# Side-chain variants of a minibinder against Peptidase S14

The starting design was a 73-residue minibinder that met its target, Peptidase S14, through three strands, nearby loops and a helix.

Target sequence: MTTIVYDAKIRRMASDSRAFSGSSHPIGAKRKIHRIEAGKYKGSLLGVSSTVPGMNEFVTQWVTGGMSKEAFGTNEPDFEALLVKVDGSRFFFNNSIYPSGPIEADFIAIGSGCAYALGAFRAGADMLGAVNVAIECDPFSEPPIVTLQLDTSDANQPSKIGRVVRLFRKYRGTATQ

Starting binder sequence: DEIMLLSRNARIDLDDGTTLTLWIGLFETEDGVLLLPAVDENGNVVPLTDSDKDKALDILEEAYAEYVAREFQ

Here is the predicted structure of the unmutated complex.
């Protein structure tokens, strides 16, 4: 299960990293958000939530290939997904290959943690805070939080910091185990 | 491949004399910690001077210290 959000103001998608197999045990970290790298939807952000092994990769490749019914074949559409196209328009897939949208909401959440994330955001949390609340409340969502920026222009690139962020290193090294 | 460490919506008094509420953040890569572009309330990226970046980093370092203190109490 999963928490995936999109904040239209800052044009960023974020998710938890919990991996889940068909078993009751977590199996490590899982990438749930992707940038589409080719085809009709190149540059779009895609978040996928599914309990079916391999579904996230399959849906990602399906979107890359143009989302044709023929390419999906006879597979059961056992997934939720959030697609954000390069123009910012947003589309939701709910156990279907046919999306709803464009969605006008400025903050969208999907997955098992979506209600926690949405509630936190409306209570004043920023995007990261909303996902952190979902991780705390939803037993199926886990850190780390990963993000993708929709806009890849130079103005949207992160910058190197010219100083040592000493608090990160100091606090990371002070735990006694 | 990019792990979000912390972020805030924060009021910052910029070098040009304006005060804005900006979304600011840090994330970790294999090559180190990077500062995300600051975004104003209208969704516009706001270029920051080196001095303004230091103000943003001070705010984020304080927020991180509070997080770490809760985790290790």
């Amino acid at each position: 299960m999963t928490t995936i959000v999109y904040d239209a103001k800052i044009r960023r998608m974020a998710s938890d990293s919990r991996a889940f197999s068909g078993s009751s045990h977590p199996i490590g970290a899982k990438r749930k958000i992707h940038r589409i790298e080719a085809g009709k939807y190149k540059g779009s952000l895609l978040g996928v939530s599914s309990t079916v092994p391999g579904m996230n990769e399959f849906v990602t490749q399906w979107v890359t290939g143009g989302m044709s019914k023929e390419a999906f074949g006879t597979n059961e559409p056992d997934f939720e997904a959030l697609l954000v196209k390069v123009d910012g328009s947003r589309f939701f897939f709910n156990n279907s290959i046919y999306p709803s949208g464009p969605i006008e909401a400025d903050f969208i959440a999907i997955g098992s943690g979506c209600a926690y994330a949405l509630g936190a955001f409306r209570a004043g949390a920023d995007m990261l805070g909303a996902v952190n609340v979902a991780i705390e409340c939803d037993p199926f969502s886990e850190p780390p939080i990963v993000t993708l920026q929709l806009d890849t222009s130079d103005a949207n690139q992160p910058s190197k910091i010219g100083r040592v962020v000493r608090l990160f290193r100091k606090y990371r090294g002070t735990a006694t185990q | 491949d990019e792990i979000m460490l912390l972020s805030r919506n924060a009021r910052i008094d910029l070098d040009d004399g304006t005060t804005l509420t900006l979304w600011i953040g840090l994330f970790e890569t294999e090559d180190g910690v990077l500062l995300l572009p600051a975004v104003d309330e209208n969704g516009n990226v706001v270029p920051l001077t080196d001095s303004d970046k230091d103000k943003a980093l001070d705010i984020l370092e304080e927020a991180y210290a509070e997080y770490v203190a809760r985790e290790f109490q």

In the binder's first strand, M4 paired its backbone with target I145 and lay against target L128 and T147. Binder S7 and W23 both hydrogen-bonded to target D126. The third strand followed the target loop at P158–K160, while the helix covered target residues from I161 to Y171. All structures were computed, and every reported change in binding came from a prediction model's assessment of the interface, not from a measurement.

## Trial 1: V39W

V39W ranked far worse than the starting design. Valine, in a binder loop, had rested against target I10, whereas the tryptophan variant could not be placed reliably. The site may lack room for an indole ring.

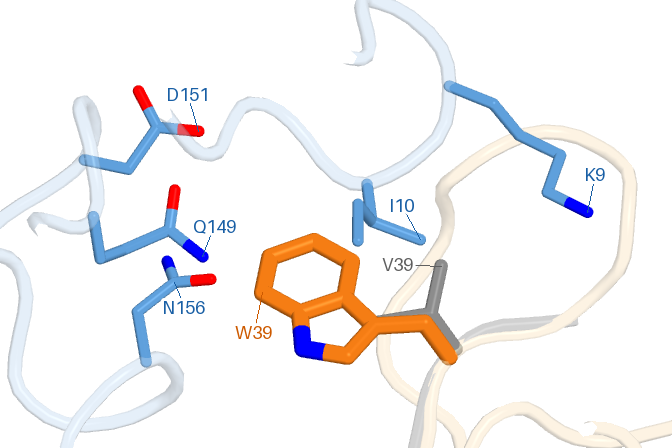
V39W overlaid on the earlier pose, with the old side chain gray, the new one orange and target residues, including K9, I10 and N156, blue. These views use one predicted model apiece and draw its polar contacts as dashes; the text follows the consensus of the predictions, so the two can differ.

## Trial 2: Y64F

With Y64F, the modelled interaction became much weaker. The helix tyrosine had contacted target L167, F168 and Y171, and removing its hydroxyl left no dependable binding arrangement. Those contacts did not explain so large an effect.

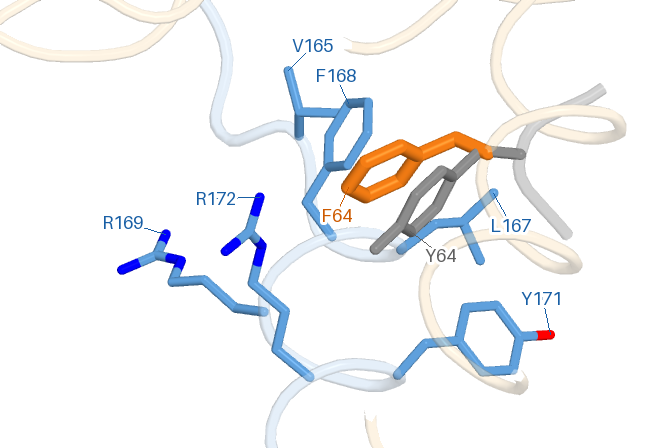
Y64F overlaid on the earlier pose, near target L167, F168 and Y171.

## Trial 3: L6A

L6A ranked better, making this variant the parent sequence, the base for further mutations. Both side chains only grazed target L128 from the first strand. Elsewhere, binder V33, E61 and Y67 gained contacts with target L167, R166 and L128, respectively, while binder E28 and Y64 lost target R172 and Y171. The smaller residue may have let the binder settle differently.

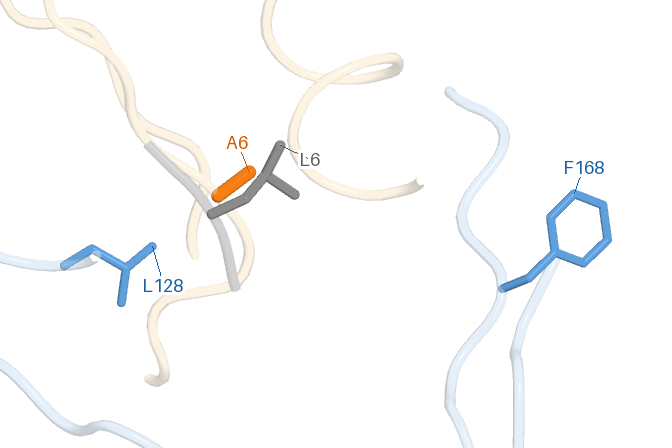
L6A beside target L128 and F168.

## Trial 4: D1M and W23F

Together, D1M and W23F weakened the modelled interaction. At the binder's N-terminus, methionine traded a salt bridge to target R31 for contact with target P144. In the second strand, phenylalanine kept tryptophan's neighbours and added target M127 and L128, but could not hydrogen-bond to target D126. Backbone bonds to target I145 and T147 also disappeared. Either mutation could have been responsible.

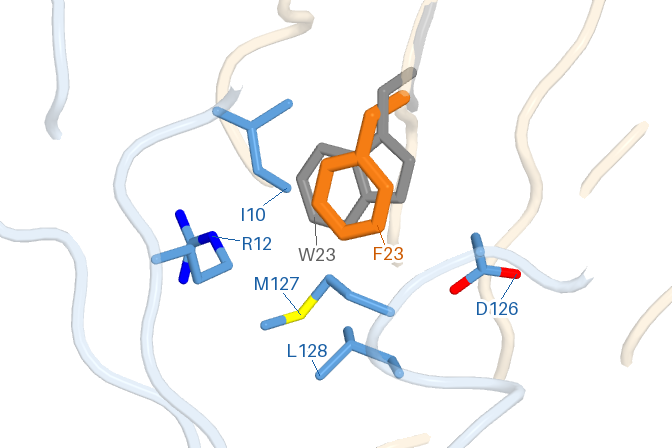
W23F among target I10, R12, D126, M127 and L128.

## Trial 5: S7R

The S7R variant fell far below the parent sequence. Serine in the first strand had hydrogen-bonded to target D126 and touched target L128; with arginine, the binder's position became uncertain. Although arginine can pair with aspartate, it was probably too long here.

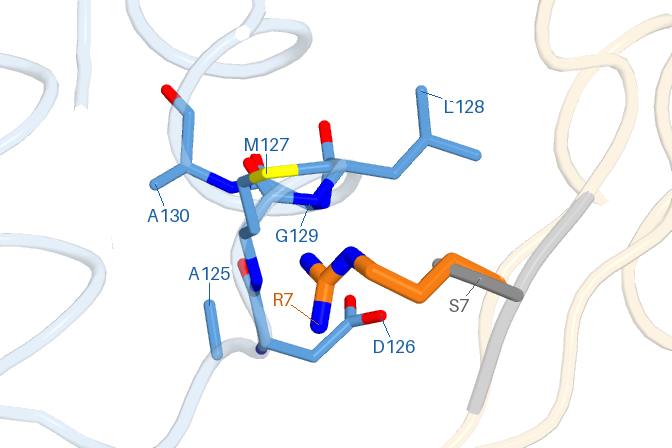
S7R overlaid on the earlier pose, near target D126 and L128.

## Trial 6: K53T and Y64V

Combining K53T with Y64V made the modelled interaction far weaker. Binder K53 had only brushed target S159, while binder Y64 had lain against target L167 and F168 and hydrogen-bonded to the latter's backbone. No reliable complex emerged. Both replacements are β-branched and may have strained the helix, though their effects were not separated.

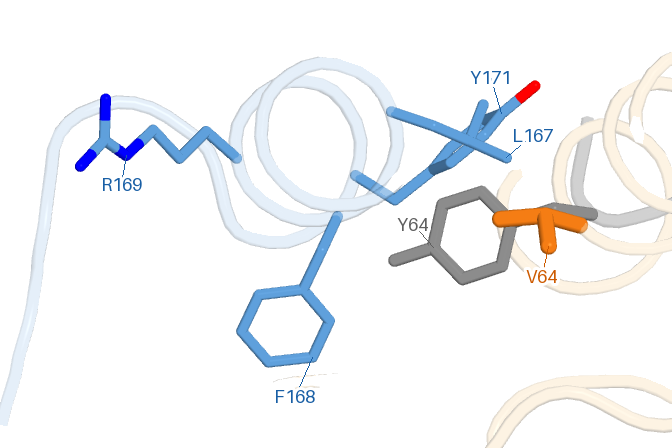
Y64V with target L167, F168, R169 and Y171.

## Trial 7: L57M

L57M ranked worse than the parent sequence. Methionine retained this helix position's contacts with target I161 and R163, but binder V33 lost target L167, and binder E61 lost its hydrogen bond to the target R166 backbone. The more flexible side chain may have held the helix less firmly.

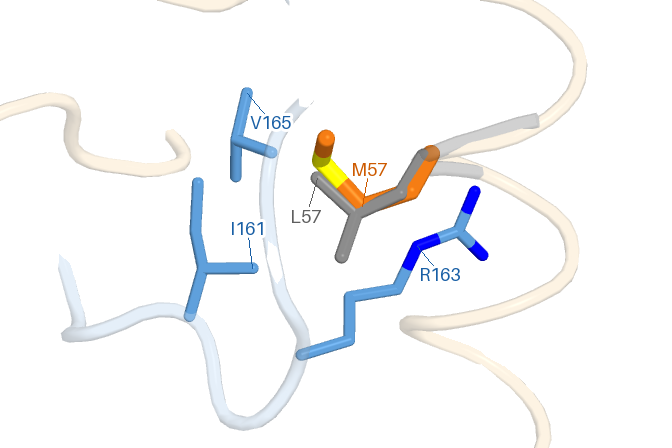
L57M beside target I161, R163 and V165.

## Trial 8: D1E

D1E left the modelled interaction essentially unchanged and was not kept. The terminal salt bridge to target R31 faded to a marginal contact, while binder E61 gained contact with target R166. That bridge apparently contributed little.

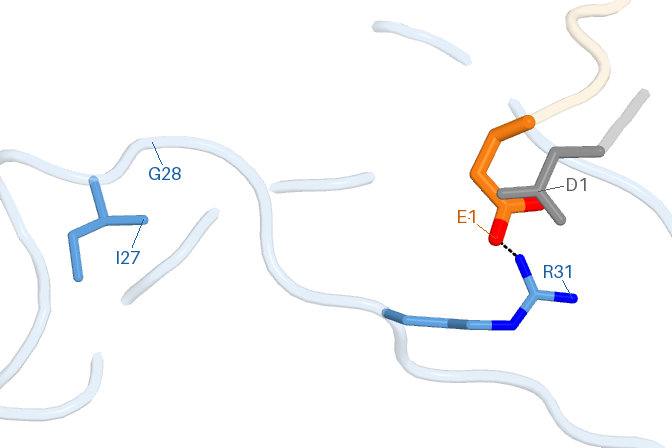
D1E near target I27, G28 and R31.

## Trial 9: N9Q

A much worse ranking followed N9Q. Asparagine in the first strand had scarcely reached target D126, yet lengthening it by one methylene left the binder without a trustworthy placement. So faint a contact offered no clear explanation.

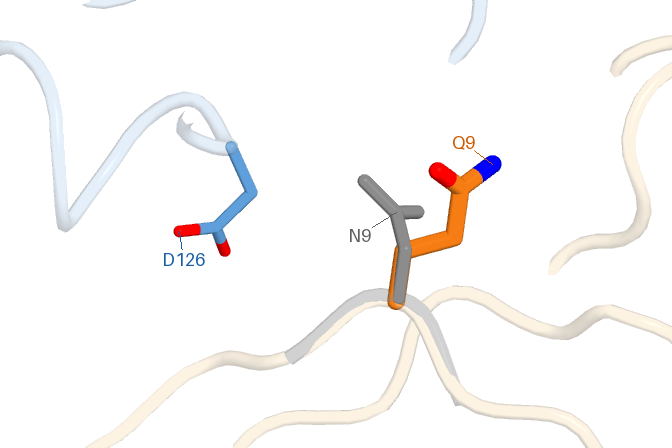
N9Q overlaid on the earlier pose, beside target D126.

## Trial 10: R8I and L26M

R8I with L26M greatly weakened the modelled interaction. The binder shifted: first-strand position 8 exchanged a glancing contact with target D126 for equally light ones with target P99 and S100. Second-strand position 26, formerly skimming target I161, V165 and L167, had no consistent partner. Binder M4 lost packing against target I145, and binder W23 against target R12 and D126, suggesting that the pair displaced central contacts.

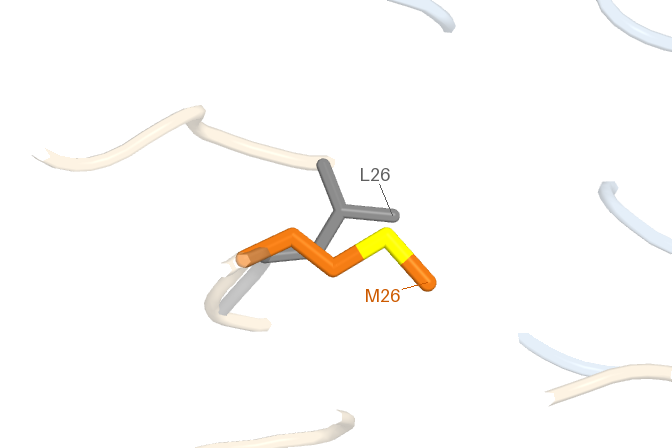
L26M with the old binder overlaid on the new pose and no target residue close enough to draw.

## Trial 11: E2P and E61D

The E2P and E61D pair ranked far worse, and its placement was unresolved. Binder E2, in the opening loop, had made a backbone hydrogen bond with target T147. In the helix, E61 had formed a salt bridge with target R163, touched target V165 and bonded to the target R166 backbone. Proline's missing amide hydrogen or aspartate's shorter reach could each have mattered.

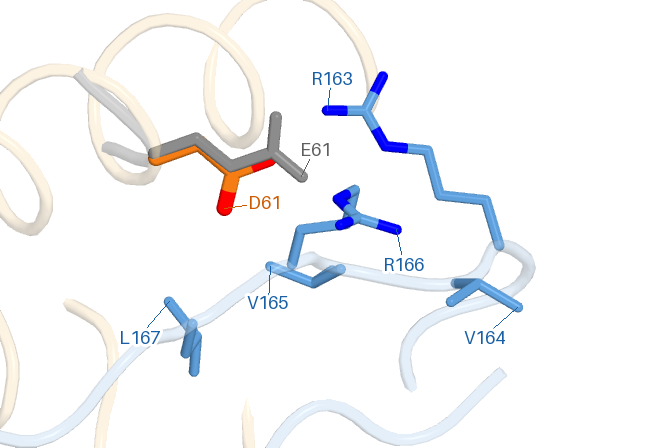
E61D overlaid on the earlier pose, near target R163, V165 and R166.

## Trial 12: L34W and E61Y

L34W and E61Y together strengthened the modelled interaction, and both joined L6A in the parent sequence. Like leucine, the third-strand tryptophan lay along target P158, S159 and K160. Tyrosine gave up glutamate's contacts, including the salt bridge, to rest against target L167. New hydrogen bonds linked the backbones of binder D31 and V33 to target K160 and I161, respectively. Broader aromatic surfaces may have seated this target segment better, but neither mutation was tested alone.

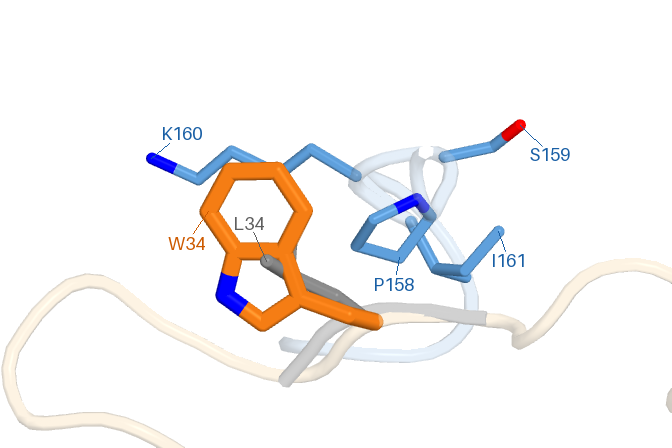
L34W alongside target P158, S159, K160 and I161.

## Trial 13: W34K

W34K ranked worse than the new parent sequence. Lysine still met target P158 through K160, but the binder moved, losing the new hydrogen bonds from its D31 and V33. A flexible, positive side chain near target K160 probably supported the loop less well than a ring.

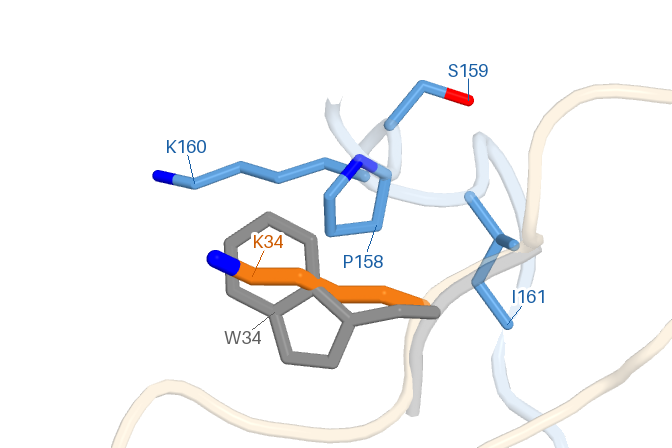
W34K alongside target P158, S159, K160 and I161.

## Trial 14: Y64R

Y64R made little difference to the ranking and was not retained. In this parent sequence, tyrosine only grazed target R172, and arginine found no lasting partner. Position 64 seemed to matter less once W34 and Y61 were present.

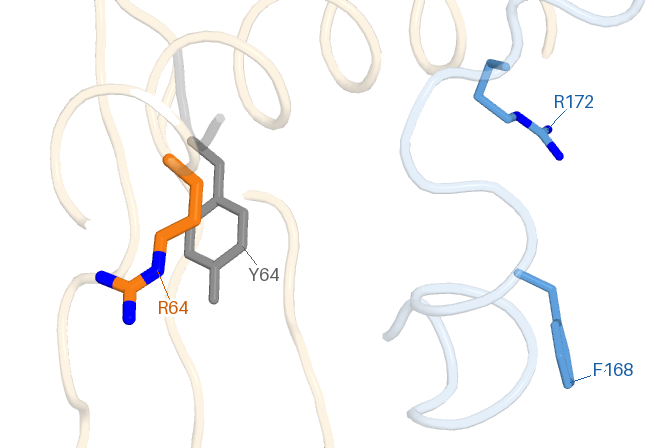
Y64R near target F168 and R172.

## Trial 15: F27I

The modelled interaction grew stronger with F27I, which was carried forward. Phenylalanine in the second strand had leaned on target P158, whereas isoleucine just reached target T147. The contacts did not account for the gain, although β-branched residues generally suit strands.

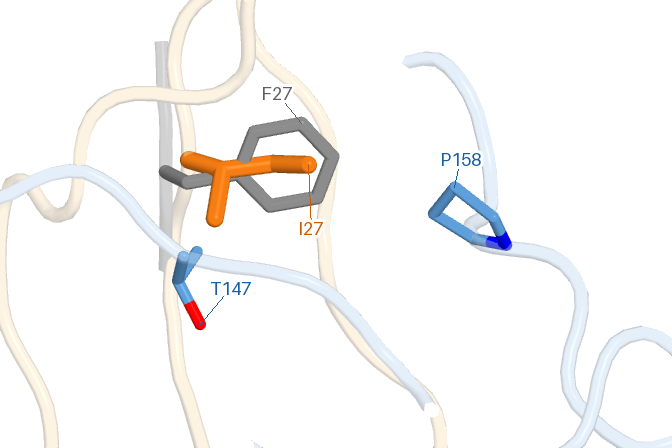
F27I with target T147 and P158.

## Trial 16: V33Q

V33Q ranked about level with the parent sequence and was set aside. Glutamine preserved the third strand's backbone bond to target I161 but lost valine's contact with target F168, and binder L35, Y61 and Y64 also lost packing. The backbone pairing may have mattered more than the side chain.

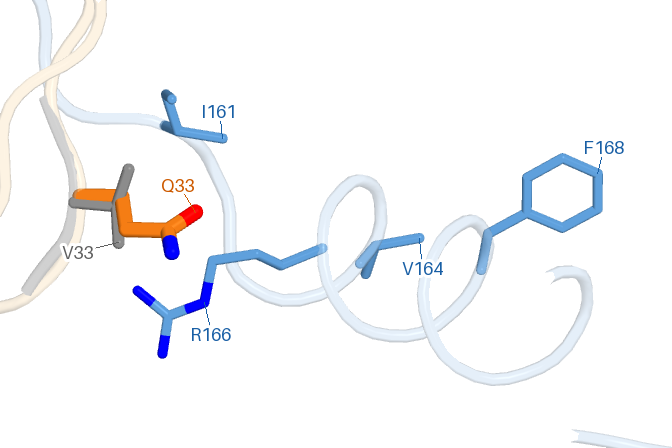
V33Q near target I161, V164, R166 and F168.

## Trial 17: Y64E

After Y64E, the modelled interaction was about as strong as before, so the parent sequence stood. Tyrosine had touched target F168; glutamate contacted target L167, F168 and R169 and hydrogen-bonded to the backbones of the last two. Losses elsewhere, including binder L35 against target I161, may have offset these additions.

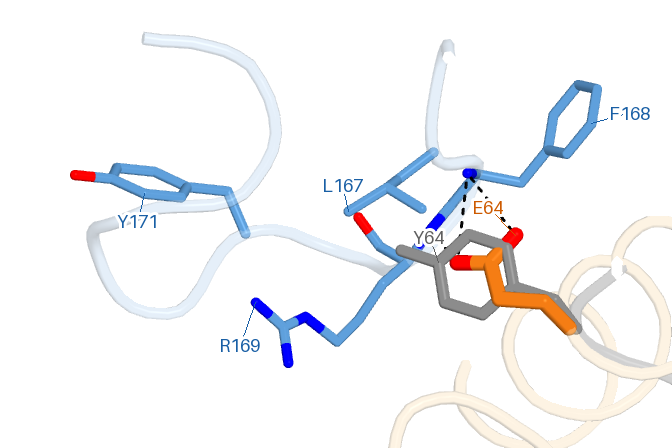
Y64E beside target L167, F168, R169 and Y171.

## What the predictions favored

The best design carried L6A, F27I, L34W and E61Y. It ranked far better than the start, and its interface was predicted with confidence.

Final binder sequence: DEIMLASRNARIDLDDGTTLTLWIGLIETEDGVWLLPAVDENGNVVPLTDSDKDKALDILYEAYAEYVAREFQ

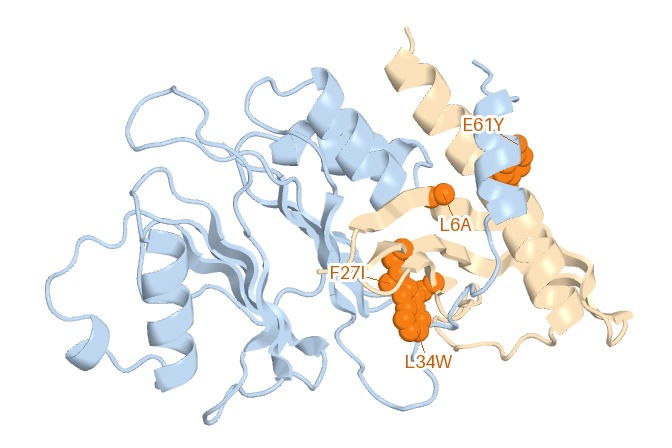
The final complex, with the target pale blue, the binder pale orange and side chains that differ from the start shown as orange spheres.

The predictions favored a binder that paired its backbone with two target segments: binder E2 and M4 with target T147 and I145, and binder V33 and L35 with target I161 and S159. Around target D126 and I10, they favored keeping the binder's compact polar S7 and N9, hydrogen-bonding W23 and small hydrophobic V39. Along target P158–Y171, they preferred leucine at binder position 57 and aromatic residues at 34 and 61, the latter two introduced only as a pair. Smaller side chains suited binder positions 6 and 27.

Binder positions 1 and 33 tolerated some change, as did 64, though only in designs already carrying W34 and Y61. The predictions argued against larger residues at binder positions 7, 9 and 39, lysine at 34, methionine at 57, and combinations that disturbed the backbone pairing.